The site poses a mixed chemical problem: a binder must cover a helix of mostly small and aliphatic residues, meet the polar backbone of a neighbouring β-strand, and accommodate charges of both signs. The target is a Roadblock/LAMTOR2 domain-containing protein from Candidatus Lokiarchaeota, and the binder is a nanobody. Every structure and outcome here is computed, and none rests on measurement.

Target sequence: MSLNESDAQELSAYLANITSNTELDALALVSREGMRLAFSAVPGYKINPDSLCAMGAVLLQSGEESVAKIGFNKLIEVVLRGKKSFMVISSAGRFFLIGASQVIQDLGKTVTVFRYYAGKIAEIYP

Starting nanobody: EVQLQASGGGLVQAGGSLRLSCAASGSNIRNYIMAWYRQSPGKERELVAKSTAGGTEYADSVKGRFTISNDAAKNTVDLQMNSLKPEDTAVYYCNAIRRIPVRRRTISFDVWGQGTQVTVSS

Modelled complex:
Amino acid sequence: MSLNESDAQELSAYLANITSNTELDALALVSREGMRLAFSAVPGYKINPDSLCAMGAVLLQSGEESVAKIGFNKLIEVVLRGKKSFMVISSAGRFFLIGASQVIQDLGKTVTVFRYYAGKIAEIYP
Amino acid sequence: EVQLQASGGGLVQAGGSLRLSCAASGSNIRNYIMAWYRQSPGKERELVAKSTAGGTEYADSVKGRFTISNDAAKNTVDLQMNSLKPEDTAVYYCNAIRRIPVRRRTISFDVWGQGTQVTVSS
Repeated sequence: MSLNESDAQELSAYLANITSNTELDALALVSREGMRLAFSAVPGYKINPDSLCAMGAVLLQSGEESVAKIGFNKLIEVVLRGKKSFMVISSAGRFFLIGASQVIQDLGKTVTVFRYYAGKIAEIYP
Repeated sequence: EVQLQASGGGLVQAGGSLRLSCAASGSNIRNYIMAWYRQSPGKERELVAKSTAGGTEYADSVKGRFTISNDAAKNTVDLQMNSLKPEDTAVYYCNAIRRIPVRRRTISFDVWGQGTQVTVSS
């Protein structure tokens, strides 16, 4: 499962728009199996990208199972909010996006931006 | 775009050796950061070896036993695995990374080959 060069160019614009409009320290596009497909982070970022992707896959799967068990609508995102930090994980068709930040300036905006671009990616990779 | 095909896996006894090969097509490997990863059942995928312009990088668990080598003329990246241990049992994946600078960020894109199974018996 890999992105071709044309798709990578188009997706790079989407991912750059996410980073420009949010306070994220790191952003990844990940396969359902937890394979990193794209990654961007601030200089000196210390969290292992593969570990971030694996954590995102586990959290998304657990969320999907949870809402299914209680008969809720299909899960679109998981938000983990700490006192000064957060992670956002959004379904993006056959993939998912994960973002992390050690600051919280506007989590609501970040979630909205994530949802929008997760939708754009889902159009390319249903 | 680059496509990757890993081969050379198989069953080997502890202490033995295997050589994995990753054949690239569609683009030359010199345009990419090439790496080998592995994944054991129930575990996260982990970096085994990485080849950059600045040299090679290895996981601590394989240092001194494994060697990554690029051959741009053949468009291949090999992983020589010596002194194999049962804990080296995993599916091994070839990986290529292309970096795209966009505005103030560099975005890395990964291409993955299909895995090749390595099984090390006691």

Numbering runs sequentially along each chain, without an antibody scheme. The nanobody's CDR3 loop makes most of the starting contacts, lying along the target's helix from Glu5 to Thr19 and its strand from Arg36 to Ser40. Changed residues always belong to the binder. Each trial is compared with the working design, the best so far.

## Trial 1: positions 102, 103 and 106

With glycine in place of both Val102 and Arg103, and proline in place of Thr106, the predicted grip on the target stays about the same. The binder gives up packing on target Ala16 and a hydrogen bond to Asn17, while Gly102 gains a backbone hydrogen bond to target Thr19. Pro106 keeps threonine's backbone bond to target Ser40. The side chains at 102 and 103 seem dispensable in this combination. The starting design stays.

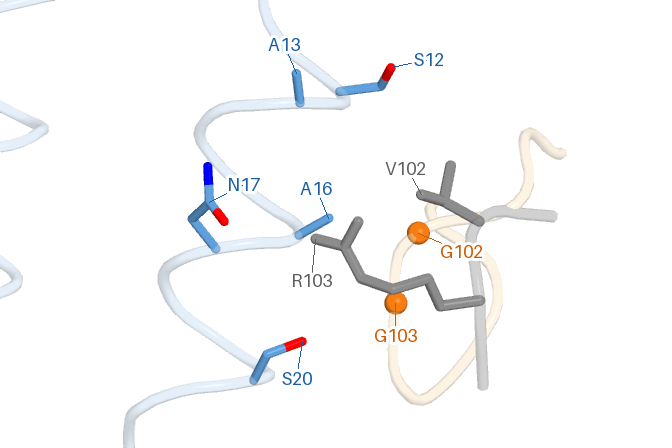
Glycines at 102 and 103 near target Ala16, Asn17 and Ser20, with old side chains gray, new ones orange and target residues blue. These views use one predicted model apiece and draw its polar contacts as dashes; the discussion ignores those that don't recur across predictions.

## Trial 2: positions 100 and 106

Once aspartate is introduced in place of Ile100 and proline in place of Thr106, the predicted interaction weakens sharply. Ile100 rests on target Ala8, but the variant has no reliable pose from which to read new contacts. Since the proline is tolerated in trial 1, suspicion falls on the aspartate, a charge set against a methyl group.

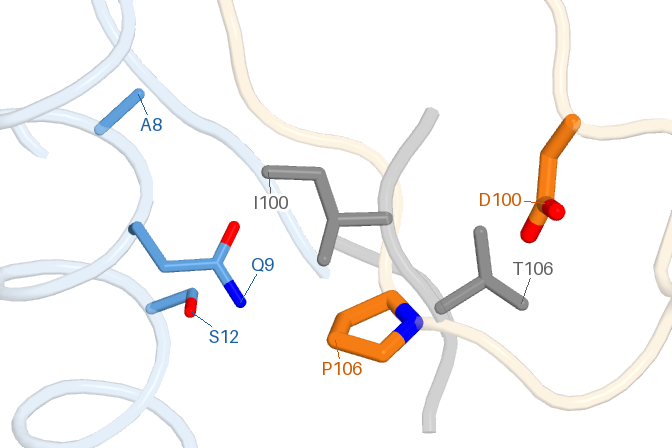
Asp100 and Pro106, laid onto the earlier design's pose, with target Ala8, Gln9 and Ser12.

## Trial 3: positions 33 and 100

With threonine in place of Ile33 and aspartate in place of Ile100, the binder is predicted to bind far less tightly. Position 33 has no stable target contact either way. Asp100 leaves target Ala8, and the binder's Arg98 and Val102 lose their packing on the helix. Two large losses sharing this aspartate suggest that a carboxylate is ill suited here.

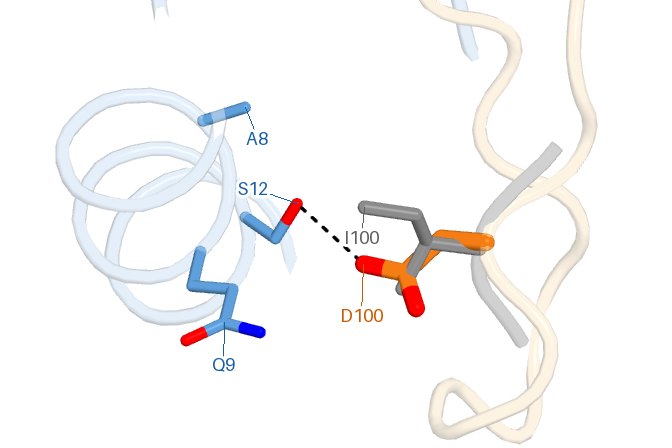
Aspartate in place of Ile100, near target Ala8, Gln9 and Ser12.

## Trial 4: positions 97 and 106

Predicted affinity with glutamate in place of Ile97 and proline in place of Thr106: improved. Ile97 only grazes target Arg36, and Glu97 makes no lasting contact. Pro106 retains the bond to target Ser40, while the binder's Arg105 gains packing on Val42 and its Arg103 loses the bond to Asn17. Proline may stiffen the loop, and glutamate may suit the nearby arginine's charge, but the contacts do not settle the cause. Both changes enter the working design.

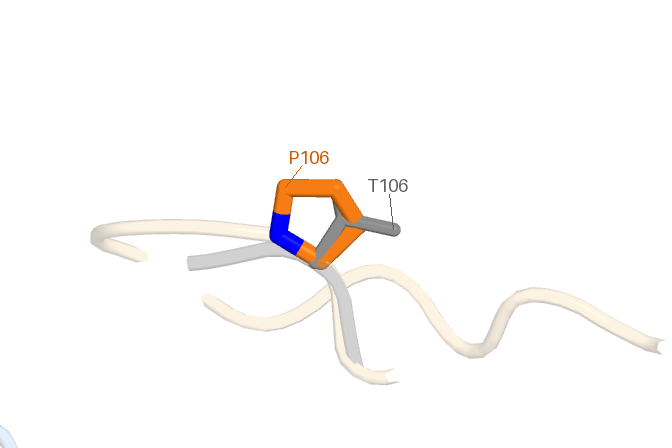
Proline in place of Thr106, with no target residue close enough to draw.

## Trial 5: positions 32, 105 and 107

With glycine in place of Tyr32, glutamate in place of Arg105 and leucine in place of Ile107, predicted affinity goes down. Position 32 has no stable contact before or after. Glu105 loses arginine's packing on target Thr19 and Ser40 and its hydrogen bond to the Asp25 backbone. Leu107 keeps target Ser12 and Leu15 but misses Ala16 and Ser40. Either the charge reversal or the altered branching could be responsible.

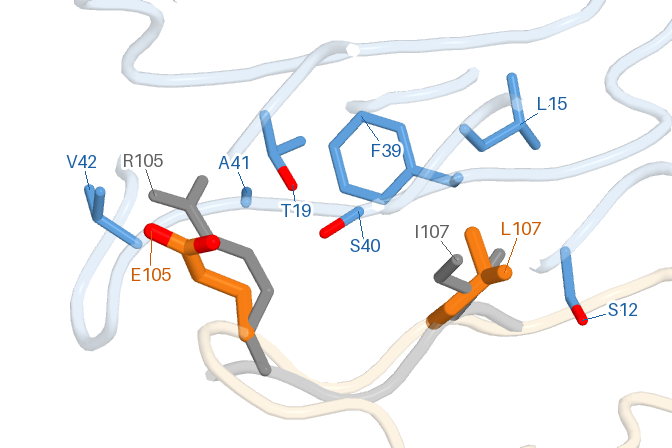
Glu105 and Leu107 among target Ser12, Leu15, Thr19, Ser40 and Val42.

## Trial 6: positions 30, 107 and 108

If serine goes in place of Arg30, valine in place of Ile107 and proline in place of Ser108, the computed verdict for binding is severe impairment. No dependable pose emerges. In the working design, Arg30 makes no stable contact, Ile107 packs between the target's helix and strand, and Ser108 pairs backbone to backbone with target Phe39. Proline lacks an amide hydrogen and plausibly breaks that pairing, though the shorter valine may also contribute.

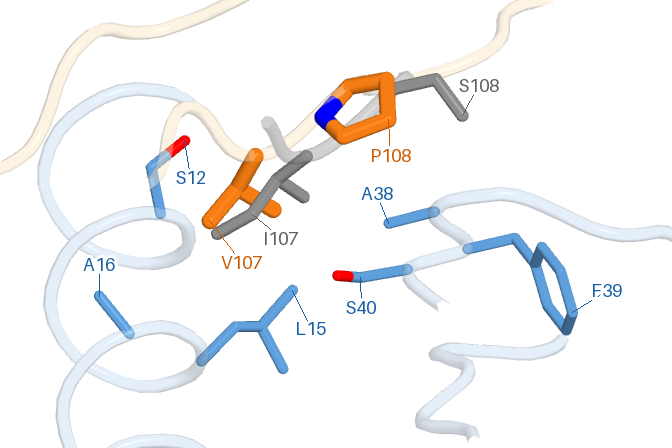
Val107 and Pro108 near target Leu15, Ala38, Phe39 and Ser40.

## Trial 7: positions 30, 104 and 111

With serine in place of Arg30, lysine in place of Arg104 and phenylalanine in place of Val111, the modelled grip tightens. Val111 packs only on target Ser2, whereas the larger ring spreads over Leu3, Asn4, Glu5 and Ala8. Arg104 merely brushes target Ser20, whereas Lys104 hydrogen-bonds to the backbone of Thr19 and Thr22, where carbonyls near a helix end suit a positive charge.

The binder's Tyr32 also gains packing and a hydrogen bond with target Glu5, while Ser30 stays off the target. The ring and lysine are both plausible contributors, and all three changes join the working design.

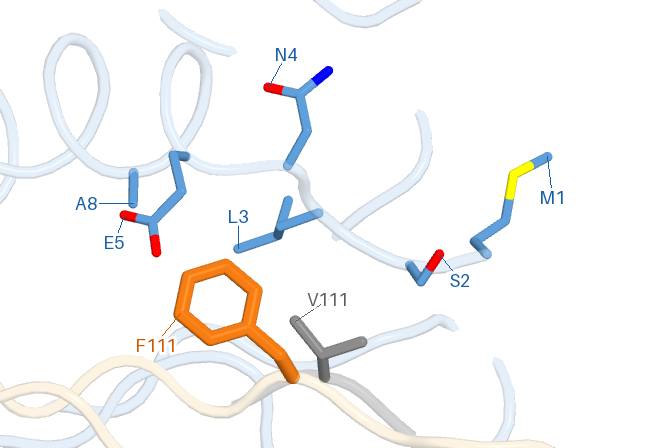
Phenylalanine in place of Val111, beside target Ser2, Leu3, Asn4, Glu5 and Ala8.

## Trial 8: positions 104, 106 and 110

Once arginine is introduced in place of Lys104, alanine in place of Pro106 and threonine in place of Asp110, the predicted interaction weakens. Arg104 loses lysine's backbone bonds, and Ala106 keeps the bond to target Ser40. Thr110 still pairs with target Leu37 and bonds to the Arg36 backbone, but cannot form aspartate's salt bridge with that arginine. Losing both charged contacts probably matters.

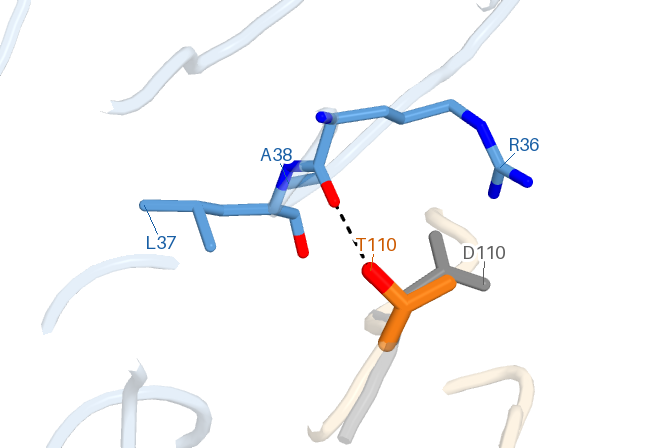
Threonine in place of Asp110, beside target Arg36, Leu37 and Ala38.

## Trial 9: positions 53, 103 and 111

With serine in place of Ala53, leucine in place of Arg103 and valine in place of Phe111, the binder is predicted to bind less tightly. Position 53 stays off the target, and Leu103 cannot make arginine's hydrogen bonds to target Asn17 and Ser20. Val111 retreats to target Ser2, and the binder's Tyr32 lets go of Glu5. This reverses part of trial 7, supporting a role for the ring without isolating it.

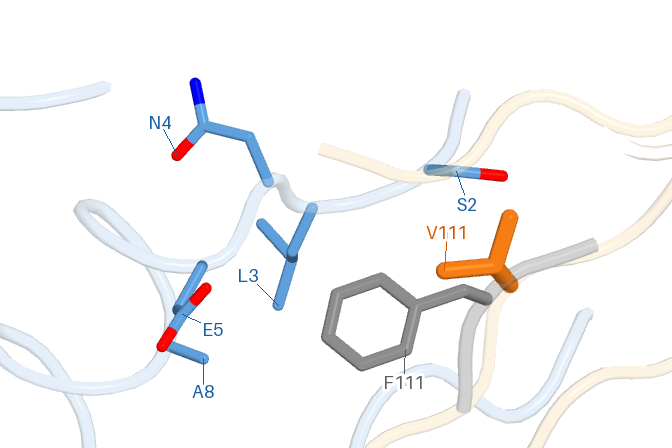
Valine in place of Phe111, near target Ser2, Leu3, Glu5 and Ala8.

## Trial 10: positions 102 and 111

Predicted affinity with phenylalanine in place of Val102 and glutamine in place of Phe111: greatly reduced. Phe102 packs on target Ala16 just as valine does. Gln111 hydrogen-bonds to target Ser2 and the Leu3 backbone but abandons the ring's broad packing. Target Glu5 also loses its contacts with the binder's Tyr32 and Arg98. The new polar bonds seem a poor exchange.

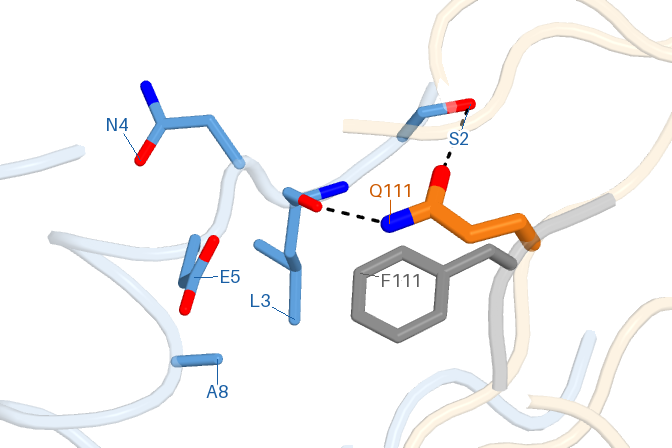
Glutamine in place of Phe111, near target Ser2, Leu3 and Glu5.

## Trial 11: positions 104 and 107

With aspartate in place of both Lys104 and Ile107, predicted affinity goes down steeply. Asp104 loses the bonds to target Thr19 and Thr22, as expected of an acid facing carbonyl oxygens. Asp107 hydrogen-bonds to target Ser12 and Ser40 but sits against Leu15, where shedding water from a charge is probably costly. The binder's Pro106 also loses its bond to target Ser40.

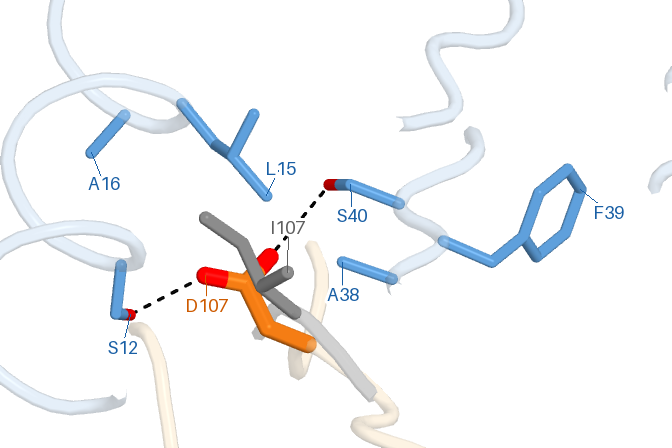
Aspartate in place of Ile107, among target Ser12, Leu15, Ala16 and Ser40.

## Trial 12: positions 100 and 109

If proline goes in place of Ile100 and valine in place of Phe109, the computed verdict is major impairment. Phe109 fills a largely nonpolar hollow lined by target Leu3, Ala8, Leu11, Ser12, Leu15 and Ala38, and valine reaches only Ala8. Pro100 loses isoleucine's packing on target Ala8 and Ser12. Both changes uncover the same helix face, so their shares cannot be separated.

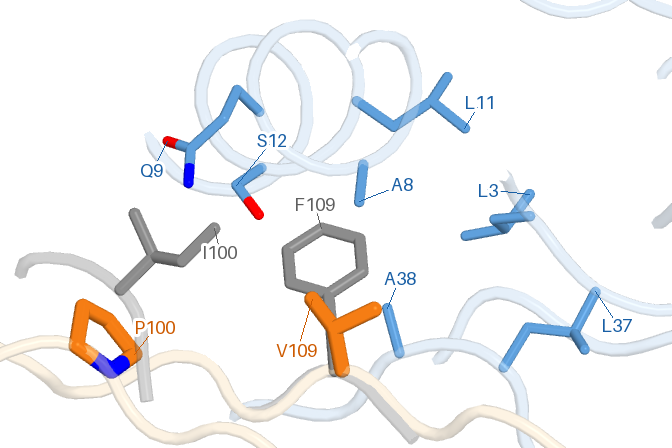
Pro100 and Val109 near target Leu3, Ala8, Leu11, Ser12 and Ala38.

## Trial 13: positions 104 and 109

With asparagine in place of Lys104 and alanine in place of Phe109, the modelled grip loosens. Asn104 hydrogen-bonds to target Thr19 but not Thr22. Ala109 only skims target Ala8, Leu37 and Ala38, leaving the hollow unfilled. The loss is milder than in trial 12 despite the smaller side chain, which hints that Pro100 adds to the damage there.

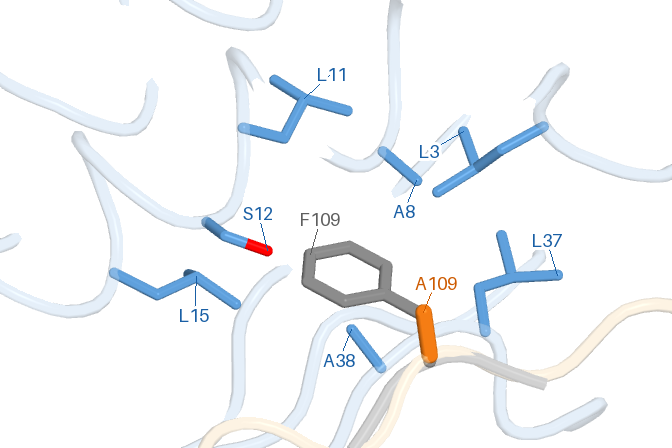
Alanine in place of Phe109, near target Ala8, Leu11, Leu15, Leu37 and Ala38.

## Trial 14: positions 32, 100 and 105

Once histidine is introduced in place of Tyr32, leucine in place of Ile100 and asparagine in place of Arg105, the predicted interaction weakens. His32 keeps the hydrogen bond to target Glu5 but not the packing. Leu100 hardly reaches target Ala8 and Ser12, suggesting that shape matters as well as hydrophobicity. The shorter Asn105 retains target Ala41 but loses Val42 and the bond to the Leu24 backbone.

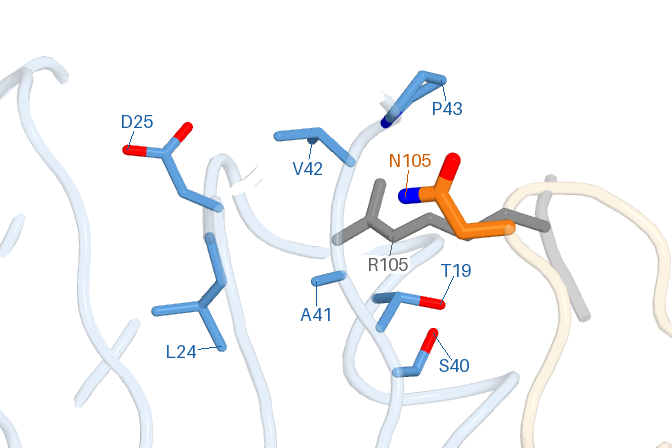
Asparagine in place of Arg105, near target Leu24, Asp25, Ala41 and Val42.

## Trial 15: positions 98, 108 and 111

With alanine in place of Arg98, threonine in place of Ser108 and methionine in place of Phe111, the binder is predicted to bind less tightly. Ala98 forfeits the salt bridge to target Glu5, and the flexible Met111 only grazes target Ser2 and Leu3. Thr108 preserves the pairing with target Phe39. A new salt bridge from the binder's Glu97 to target Arg36 apparently does not compensate.

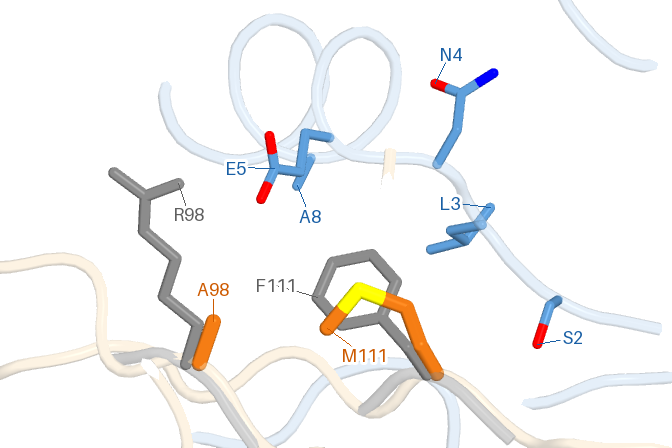
Ala98 and Met111 near target Ser2, Leu3, Glu5 and Ala8.

## Trial 16: positions 98, 106 and 110

Predicted affinity with tyrosine in place of Arg98, leucine in place of Pro106 and glutamate in place of Asp110: much reduced. Tyr98 trades the salt bridge for packing on target Glu5 and Ala8 and a hydrogen bond to Gln9. Leu106 and Glu110 keep their predecessors' contacts, but the binder's Lys104 and Arg105 lose their bonds to target Thr19 and Leu24. Lost charge pairing and a looser loop may contribute, though the contacts do not fully explain so large a drop.

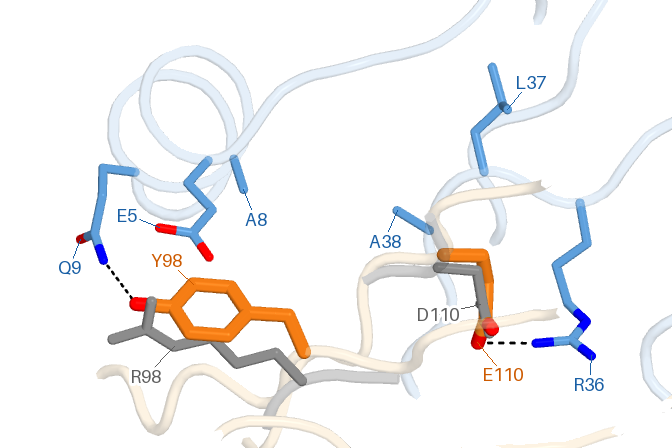
Tyr98 and Glu110 with target Glu5, Ala8, Gln9, Arg36 and Leu37.

## The resulting design

The best design overall comes from trial 7 and carries Ser30, Glu97, Lys104, Pro106 and Phe111. It is predicted to bind far better than the start, with a confidently modelled interface.

Final nanobody: EVQLQASGGGLVQAGGSLRLSCAASGSNISNYIMAWYRQSPGKERELVAKSTAGGTEYADSVKGRFTISNDAAKNTVDLQMNSLKPEDTAVYYCNAERRIPVRKRPISFDFWGQGTQVTVSS

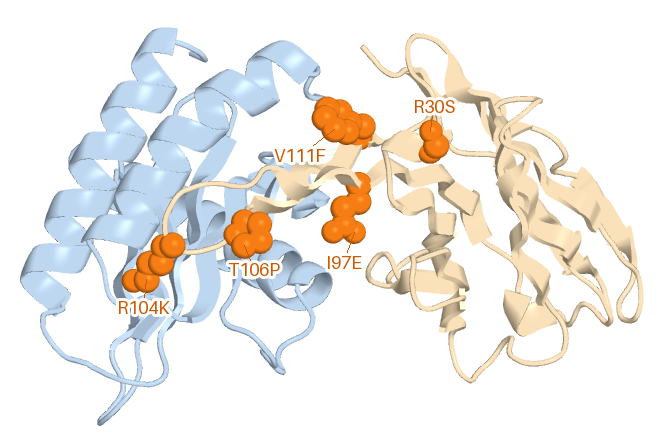
The whole final complex, with the target pale blue, the binder pale orange and side chains that differ from the start as orange spheres.

## What the target wants

The predictions favor a CDR3 that lays well-fitted nonpolar side chains along the target's helix: isoleucine at 100 and 107, phenylalanine at 109 in the hollow between helix and strand, and phenylalanine at 111 over the helix's start. Binder residues 108 and 110 should keep their backbone pairing with target Phe39 and Leu37, and proline suits 106.

Around this core, they favor binder Arg98 and Tyr32 at target Glu5, binder Asp110 at target Arg36, and lysine at 104 and arginine at 105 reaching the target's backbone near Thr19 to Leu24. Positions 102 and 103 look more forgiving.

They disfavor acids at 100, 104, 105 and 107, proline at 100 or 108, and smaller or polar replacements for either phenylalanine. Because every trial combines changes, these preferences remain inferences, best supported where different trials agree, as at 100, 107, 109 and 111.